Editing an antibody Fv against an HPr domain-containing protein

The target is an HPr domain-containing protein from Lachnospiraceae: METVKISIPDSEAVNDFVNKTSSFSFDLNLGRGSRIVDAKSFLGVLFLGIGNVCDLSAPKEYMHLVEEKLGEYVVKSASKAS
The starting antibody Fv, with each chain numbered sequentially from its first residue: VH: QVQLKESGPGLVAPSQSLSITCTVSGFSLTSHDVNWVRQPPGKGLEWLGMIFAFGVTAYNSALKSRLSISKDNSKSQVFLKMNSLHTDDTARYYCARTFRASLDYWGQGTTLTVSS VL: DIQMTQSPASLSASVGETVTITCRASGNIYGLLAWYQQKQGKSPQLLVYYSSKLADGVPSRFSGSGSGTQYSLKINSLQPEDFGSYYCQHRYDPTLTFGGGTKLEIK

The two are predicted to dock like this:
Amino acid sequence: METVKISIPDSEAVNDFVNKTSSFSFDLNLGRGSRIVDAKSFLGVLFLGIGNVCDLSAPKEYMHLVEEKLGEYVVKSASKAS
Amino acid sequence: QVQLKESGPGLVAPSQSLSITCTVSGFSLTSHDVNWVRQPPGKGLEWLGMIFAFGVTAYNSALKSRLSISKDNSKSQVFLKMNSLHTDDTARYYCARTFRASLDYWGQGTTLTVSS
Amino acid sequence: DIQMTQSPASLSASVGETVTITCRASGNIYGLLAWYQQKQGKSPQLLVYYSSKLADGVPSRFSGSGSGTQYSLKINSLQPEDFGSYYCQHRYDPTLTFGGGTKLEIK
Repeated sequence: METVKISIPDSEAVNDFVNKTSSFSFDLNLGRGSRIVDAKSFLGVLFLGIGNVCDLSAPKEYMHLVEEKLGEYVVKSASKAS
Repeated sequence: QVQLKESGPGLVAPSQSLSITCTVSGFSLTSHDVNWVRQPPGKGLEWLGMIFAFGVTAYNSALKSRLSISKDNSKSQVFLKMNSLHTDDTARYYCARTFRASLDYWGQGTTLTVSS
Repeated sequence: DIQMTQSPASLSASVGETVTITCRASGNIYGLLAWYQQKQGKSPQLLVYYSSKLADGVPSRFSGSGSGTQYSLKINSLQPEDFGSYYCQHRYDPTLTFGGGTKLEIK
């Protein structure tokens, strides 16, 4: 499992995000601190993720698909590639 | 065309409660979030809180005990209630729509004066 | 909550000059920063979102940049209509915080 940082900035984005995650055949988790929810769960994403920067986890072999389809939600990391 | 318009009482006595209505058009309250922001005369902007499309609310922590935000989706109205008013609450009150962690459309604002 | 420190508080400049306004966050905000222009007696107007994306209808002489905790709004070749107040804003953990504002005045 690998992680990428994401932001789901508003309610319109929650709908779009969950529609996209629900199309994947593999599991995705959304985490913030010690809390983890299913990234395909509308209520989980709404209550954990909206307005916050979260960690999206997916299998390493599928991370390229995550970045392709959900790229608009991937945030710049100040501490990563510079 | 997206529009937001605030309406409120204008003048209120200290210790009383404020009720301001934001009427929106050009978008649905079931798909978009609405924020309340105020600006005291000659001062900067202060975010008060918001209501998400799905009904969850968030508030400025310094003001949370006095604020209540609600809405009526069918009337396209968002409501701000503030209790226990002080003269420091004198300001222009705006409602504004969320777009990508920002506020893309603002109402013209309505002025509240808290005076005895 | 993340604090926003905006500088300078006021700035005098002439038409045709280039100015930069800065906003510093007390913690990493991951580029989730917006800039607003407010003319006297009017509502704020969105200029920039996601630190660098121009809102619809905003002239290209405006540009935003930054990452981490440091962000800037640059206005190239100032026009008479650019004078007014400017605010930065971030959103993190559903709250919004505005910077203290910068009043841009004609020299």
Every structure and every outcome here was computed; nothing was measured in the laboratory, so these are a model's expectations.

1. Round one made four edits to the template, my word for the best design so far: heavy F54S and light R91N, D93I and P94E. Heavy F54 packed on the target's S11, F42 and L46. Light R91 hydrogen-bonded to the backbone of P9. Light D93 paired its charge with R32 and shared a backbone-to-backbone hydrogen bond with G51, while P94 made only slight contact. The interface with F54S, R91N, D93I and P94E was likely worse than the template's, so the template stayed. S54 reached only L46, and N91 and I93 made slight contact, though E94 gained a backbone hydrogen bond with G51. Serine is much smaller than phenylalanine, which may explain part of the loss, but four edits moved together.

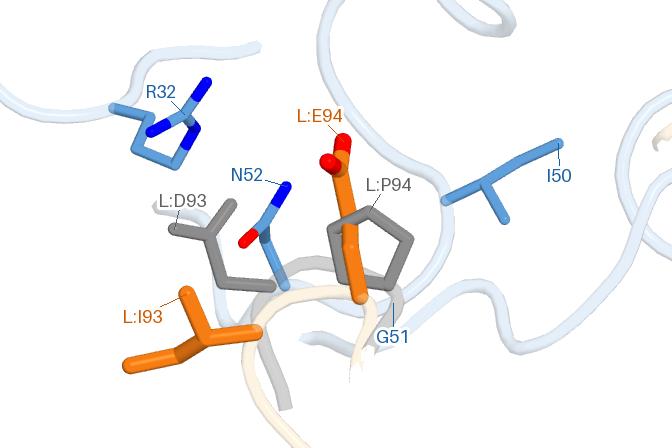
Light D93I and P94E beside the target's R32, I50, G51 and N52, with old side chains in gray, new ones in orange and target residues in blue. These views use one predicted model apiece and draw its polar contacts as dashes; the text counts only contacts that most of the models share.

2. Round two was a single edit, heavy R100I. R100 formed salt bridges with the target's D10 and E12, and its backbone hydrogen-bonded to D10. The note beside R100I reads: probably a much worse binder. The template was kept. The model could not place this variant reliably, so there are no new contacts to read. The likely reason is charge: isoleucine cannot pair with two acids.

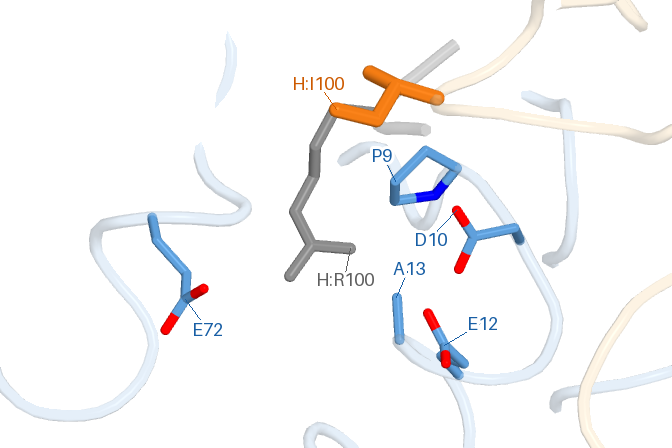
Heavy R100I, with the target's P9, D10, E12, A13 and E72.

3. Round three combined heavy F52Y, F54L and T98R with light P94N. F52 packed on the target's I50, F54 on S11, F42 and L46, and T98 on D10; light P94 made slight contact with G51 and N52. The variant with F52Y, F54L, T98R and P94N was predicted to be a weaker binder than the template, which stayed in place. Y52 still packed on I50. L54 kept F42 and L46 but let go of S11, while R98 and N94 made only light contact. Leucine has no aromatic ring, and that may have cost something at 54, but the group can't be pulled apart.

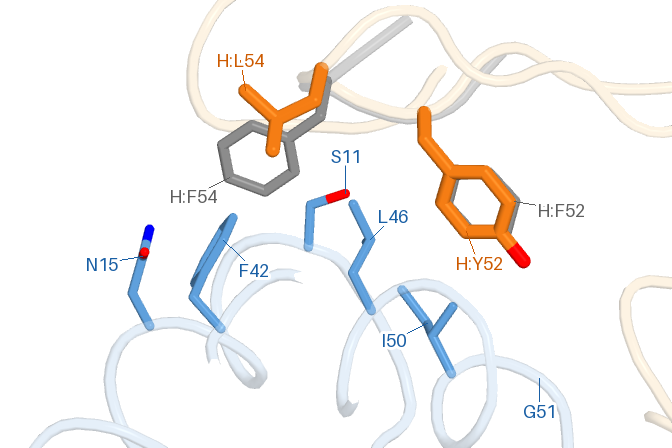
Heavy F54L and F52Y, with the target's S11, N15, F42, L46, I50 and G51.

4. Round four took heavy D33E and A53L with light S51K and Y92N. D33 hydrogen-bonded to S11 of the target, to both its side chain and its backbone. The backbone of A53 hydrogen-bonded to S11 too. Light S51 lightly touched K76, and Y92 packed on V53. The verdict on D33E, A53L, S51K and Y92N was strongly reduced binding, by prediction, and the template held. No trustworthy placement came out, so the new contacts are unknown. Leucine is far bulkier than alanine and may have crowded the surface near S11, but no single edit can be blamed.

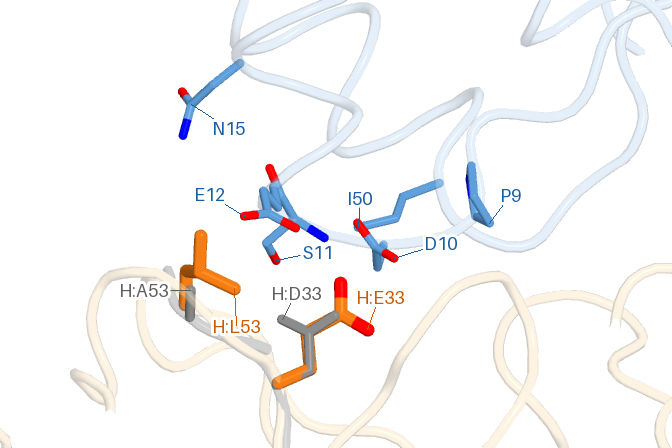
Heavy D33E and A53L, laid onto the earlier design's pose, with the target's P9, D10, S11, E12, N15 and I50.

5. Round five paired heavy F52Y with light R91Y. F52 packed on the target's I50, and R91 hydrogen-bonded to the backbone of P9. Predicted affinity class for F52Y with R91Y: improved. This pair became the new template. Y52 packed on I50 as before, while Y91 now packed on P9 and G51. Heavy H32 gained packing on E12 and R100 on A13. On the other side of the ledger, light D93 lost its backbone hydrogen bond with G51, and heavy D33 came near D10, a like charge. Tyrosine's broad ring probably suits the P9 and G51 surface, though the pair was never split.

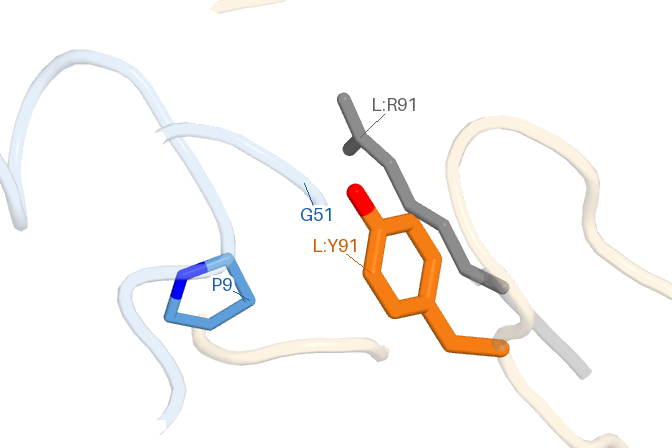
Light R91Y, with the target's P9 and G51.

6. Round six edited heavy T98H and F99S together with light N28W and Y91L. T98 packed on the target's D10, and F99 touched it lightly. Light N28 brushed A78, and Y91 packed on P9 and G51. The interface with T98H, F99S, N28W and Y91L was likely far worse than the template's, and the template was retained. The model gave no dependable placement. F99S and Y91L both removed an aromatic ring, a plausible source of trouble, but the round doesn't separate them from the other two edits.

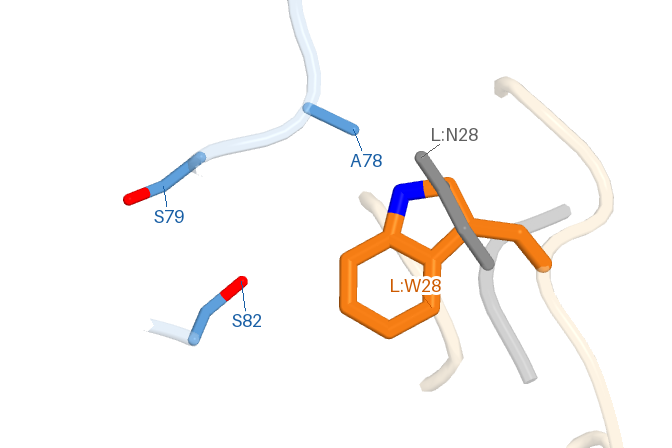
Light N28W, with the target's A78, S79 and S82.

7. Round seven tested heavy S31K alone. S31 shared a backbone-to-backbone hydrogen bond with the target's E12. The note beside S31K reads: probably a neutral change. The template was left as it was. K31 made only slight contact with S11 and E12, and the backbone hydrogen bond was gone. Lysine's positive charge near the acid E12 may have made up for that loss.

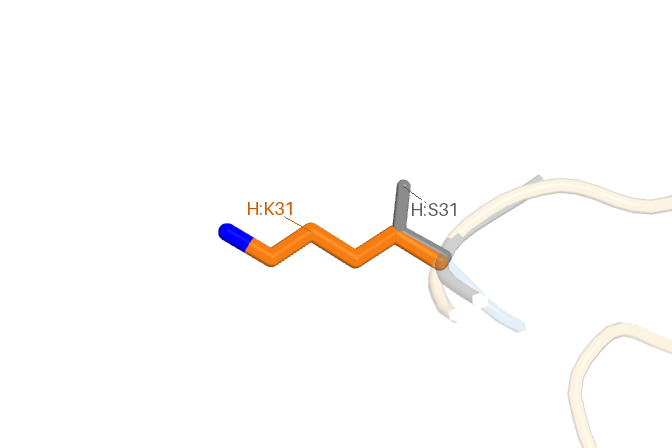
Heavy S31K, with no target residue close enough to be drawn.

8. Round eight joined heavy S31R, F99V and A101S with light S52R. S31 held the same backbone hydrogen bond with E12 of the target, F99 lightly touched D10, A101 packed on P9, and light S52 grazed K76. The variant with S31R, F99V, A101S and S52R was predicted to bind less strongly than the template, which carried on unchanged. R31 and V99 made slight contact, S101 gained a backbone-to-backbone hydrogen bond with P9, and R52 had no lasting contact. Light D93 gained a salt bridge with R32, but heavy R100 lost its own with D10, and T98 no longer packed there. Arginine at light 52 also put positive charge near K76, which may have been unfavorable.

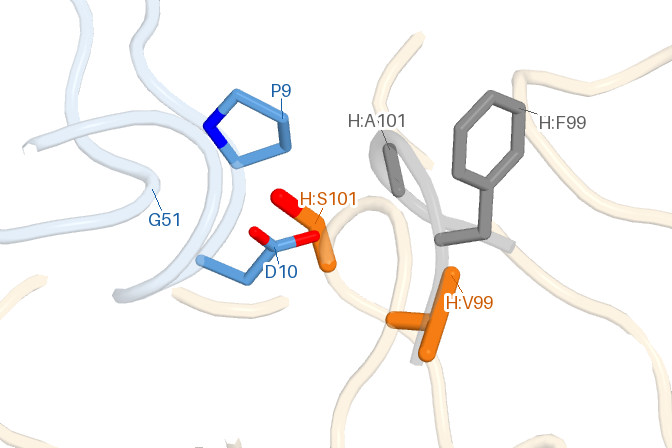
Heavy A101S and F99V, with the target's P9, D10 and G51.

9. Round nine made two light-chain edits, Y30E and Y50E. Y30 packed on the target's V53 and V75, and Y50 packed on E72. The verdict on Y30E with Y50E was strongly reduced binding, as modelled, so the template stood. Its new pose was too uncertain to read. Like charges repel, so a glutamate at 50 probably sat badly beside E72, but Y30E came along with it.

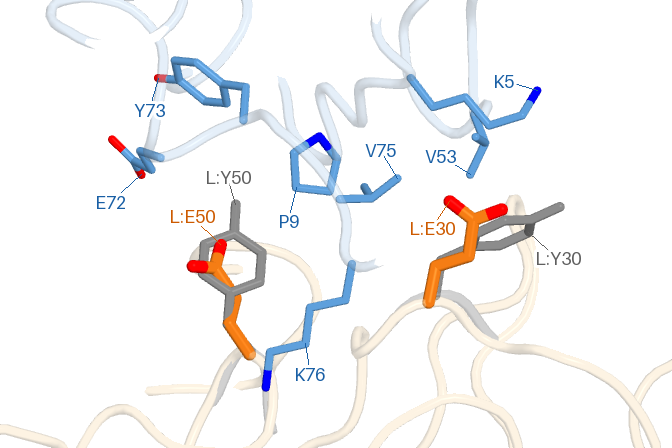
Light Y30E and Y50E, laid onto the earlier design's pose, with the target's K5, P9, V53, E72, Y73, V75 and K76.

10. Round ten brought heavy A53G, F54Y and V56I with light P94N. The backbone of A53 hydrogen-bonded to the target's S11, and F54 packed on S11, F42 and L46. V56 and light P94 had no lasting contact. Predicted affinity class for A53G, F54Y, V56I and P94N: improved. All four were carried forward in a new template. G53 and Y54 kept the old contacts, I56 now packed on L46 and F47, and N94 packed on G51 and shared a backbone hydrogen bond with it. Heavy R100 gave up its salt bridges with D10 and E12, yet the whole still came out ahead. Isoleucine's extra bulk probably helped it reach that greasy patch, but the credit belongs to the group.

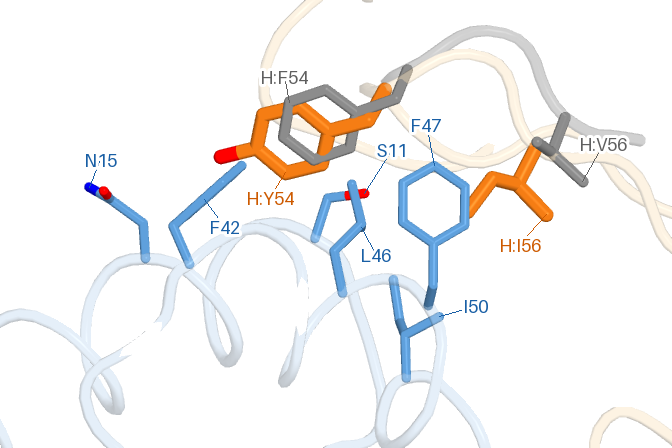
Heavy F54Y and V56I, with the target's S11, N15, F42, L46, F47 and I50.

11. Round eleven edited light L32P and D93N. L32 packed on the target's S7, and D93 shared a backbone-to-backbone hydrogen bond with G51. The interface with L32P and D93N was likely worse than the template's, and the template was not replaced. P32 had no lasting contact, while N93 kept the backbone hydrogen bond. Heavy R100 regained its salt bridge with D10, and light Y50 packed on E72. Losing leucine's contact at S7 may have mattered more than those gains, though the two edits weren't separated.

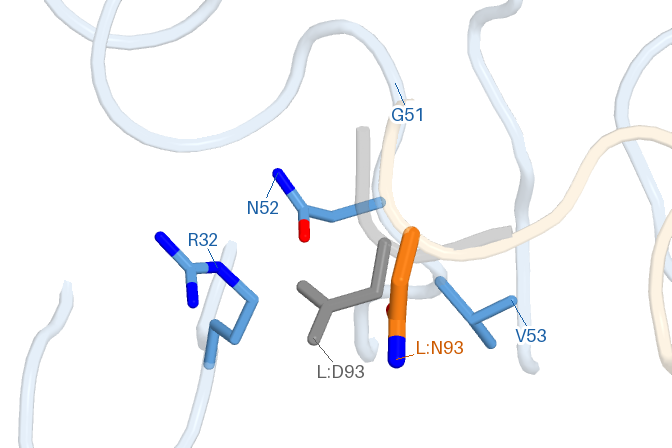
Light D93N, with the target's R32, G51, N52 and V53.

12. Round twelve made four heavy-chain edits: D33M, Y54F, R100S and A101L. D33 hydrogen-bonded to the side chain and backbone of the target's S11, despite sitting near the like-charged D10. Y54 packed on S11, F42 and L46. R100 formed a salt bridge with E72 and a backbone hydrogen bond to D10, and A101 touched P9 lightly. The note beside D33M, Y54F, R100S and A101L reads: probably a much worse binder. The template remained. The modelled placement was too unsure to give contacts. R100S removed a positive charge facing acids, a likely contributor among four.

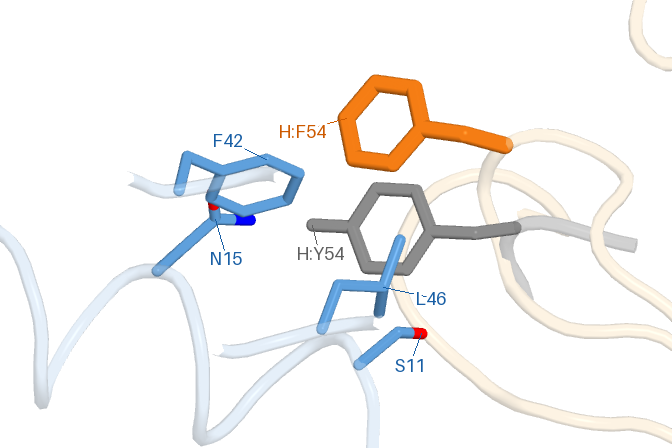
Heavy Y54F, with the target's S11, N15, F42 and L46.

13. Round thirteen paired heavy Y52F with light D93V. Y52 packed on the target's I50, and D93 held its backbone hydrogen bond with G51. The variant with Y52F and D93V was predicted to be a weaker binder than the template, which was kept. Both new residues preserved those contacts. Elsewhere, heavy H32 lost a hydrogen bond to E12, and R100 gained a salt bridge with D10. The contacts don't settle why the pair fell short.

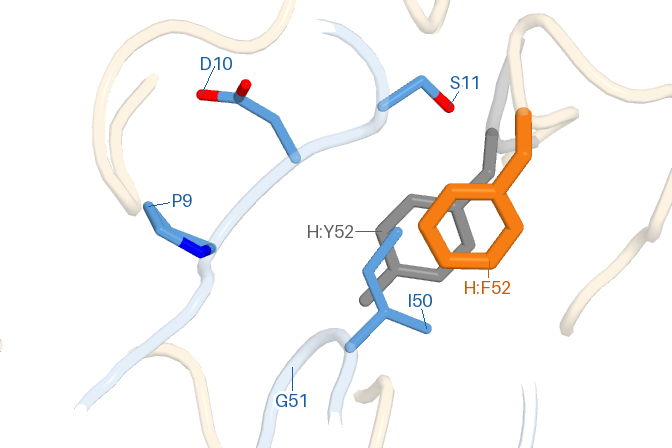
Heavy Y52F, with the target's P9, D10, S11, I50 and G51.

14. Round fourteen was light Y92V alone. Y92 packed on the target's V53. The verdict on Y92V was improved binding, again by prediction, and it became the template. V92 only skimmed G51, and neighboring Y91 stopped packing on P9. In exchange, the side chain of light N94 gained a hydrogen bond to the backbone of I50. That gain may have helped, but the contacts alone don't fully explain the result.

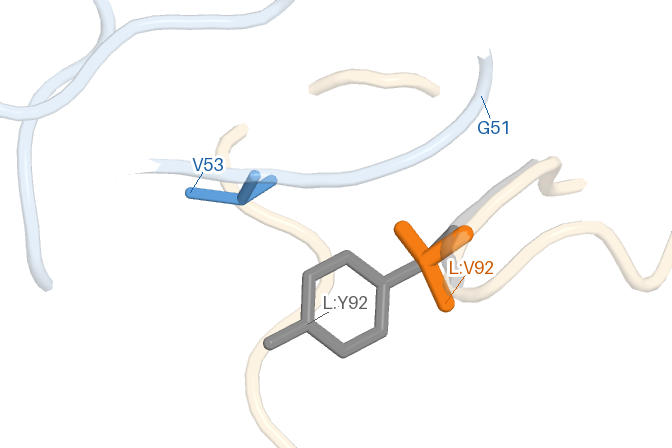
Light Y92V, with the target's G51 and V53.

15. Round fifteen edited heavy Y54E, I56V and F99Y with light D93Y. Y54 packed on the target's S11, F42 and L46, and I56 on L46 and F47. F99 lightly touched D10, and light D93 shared its backbone hydrogen bond with G51. Predicted affinity class for Y54E, I56V, F99Y and D93Y: badly compromised. The template was unchanged. The modelled binder had moved to a different pose: E54 formed a salt bridge with K69 and contacted S23 and F24, V56 packed on S23 and S25, and Y93 on F42 and L43. Y99 had no lasting contact. A charged glutamate suits the greasy F42 and L46 patch poorly, which may have favored the shift, but all four edits changed at once.

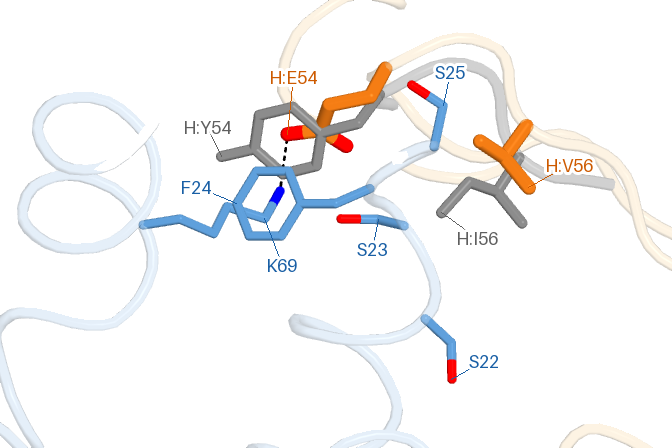
Heavy Y54E and I56V, with the old binder laid onto the new pose and the target's S22, S23, F24, S25 and K69.

16. Round sixteen was light Y50V alone. Y50 lightly touched the target's P9 and E72. The interface with Y50V was likely worse than the template's, so the template stayed. V50 had no lasting contact, and heavy R100 lost its salt bridge with E72. Valine is smaller than tyrosine and probably left that spot underfilled.

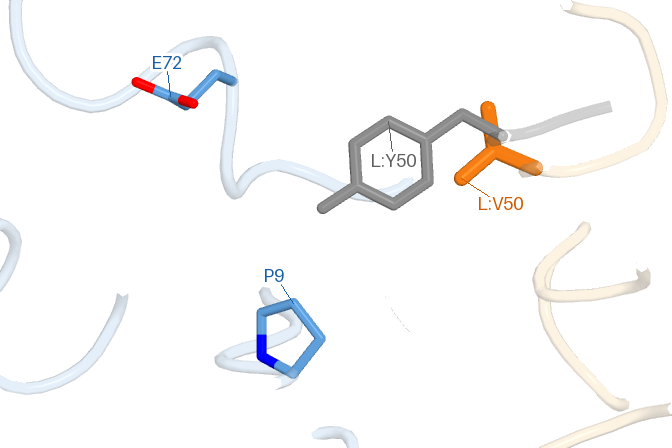
Light Y50V, with the target's P9 and E72.

The overall best was therefore the round-fourteen template, predicted to be far better than the start. It carries heavy F52Y, A53G, F54Y and V56I, with light R91Y, Y92V and P94N: VH: QVQLKESGPGLVAPSQSLSITCTVSGFSLTSHDVNWVRQPPGKGLEWLGMIYGYGITAYNSALKSRLSISKDNSKSQVFLKMNSLHTDDTARYYCARTFRASLDYWGQGTTLTVSS VL: DIQMTQSPASLSASVGETVTITCRASGNIYGLLAWYQQKQGKSPQLLVYYSSKLADGVPSRFSGSGSGTQYSLKINSLQPEDFGSYYCQHYVDNTLTFGGGTKLEIK

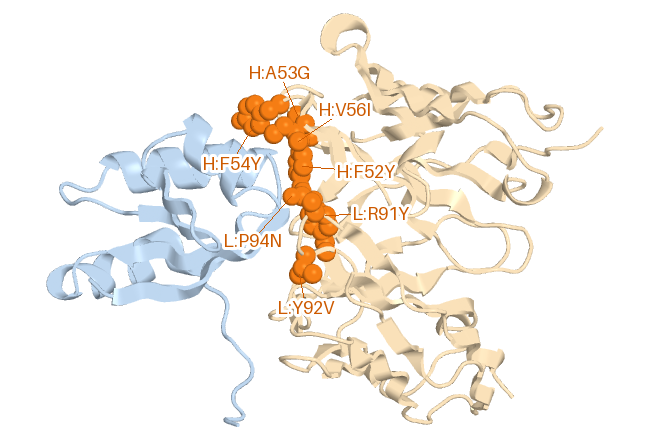
The whole final complex, with the target in pale blue, the binder in pale orange and side chains that differ from the start as orange spheres.

So what does this target seem to want from a binder? The predictions favor a heavy chain with an aromatic residue at 54, over S11, F42 and L46, where serine, leucine and glutamate all appeared in losing groups. They favor isoleucine at 56, beside L46 and F47, and tyrosine at 52, on I50. At 53 they favor something small, with the backbone near S11. Keep D33 for its hydrogen bonds to S11, and keep R100 positive near D10, E12 and E72; R100I did great predicted harm by itself.

On the light chain, the predictions favor tyrosine at 50 and 91, valine at 92 and asparagine at 94. Only the choices at 50 and 92 rest on single edits, and N94 also appeared in a losing group. Y30 and L32 are best left alone, along with D93, whose four replacements all sat in losing groups.

Avoid acids at light 50, near E72, and be wary of added positive charge near K76. Heavy 31 looks tolerant of lysine. Where edits traveled together, treat the lesson as a lead and test it one residue at a time.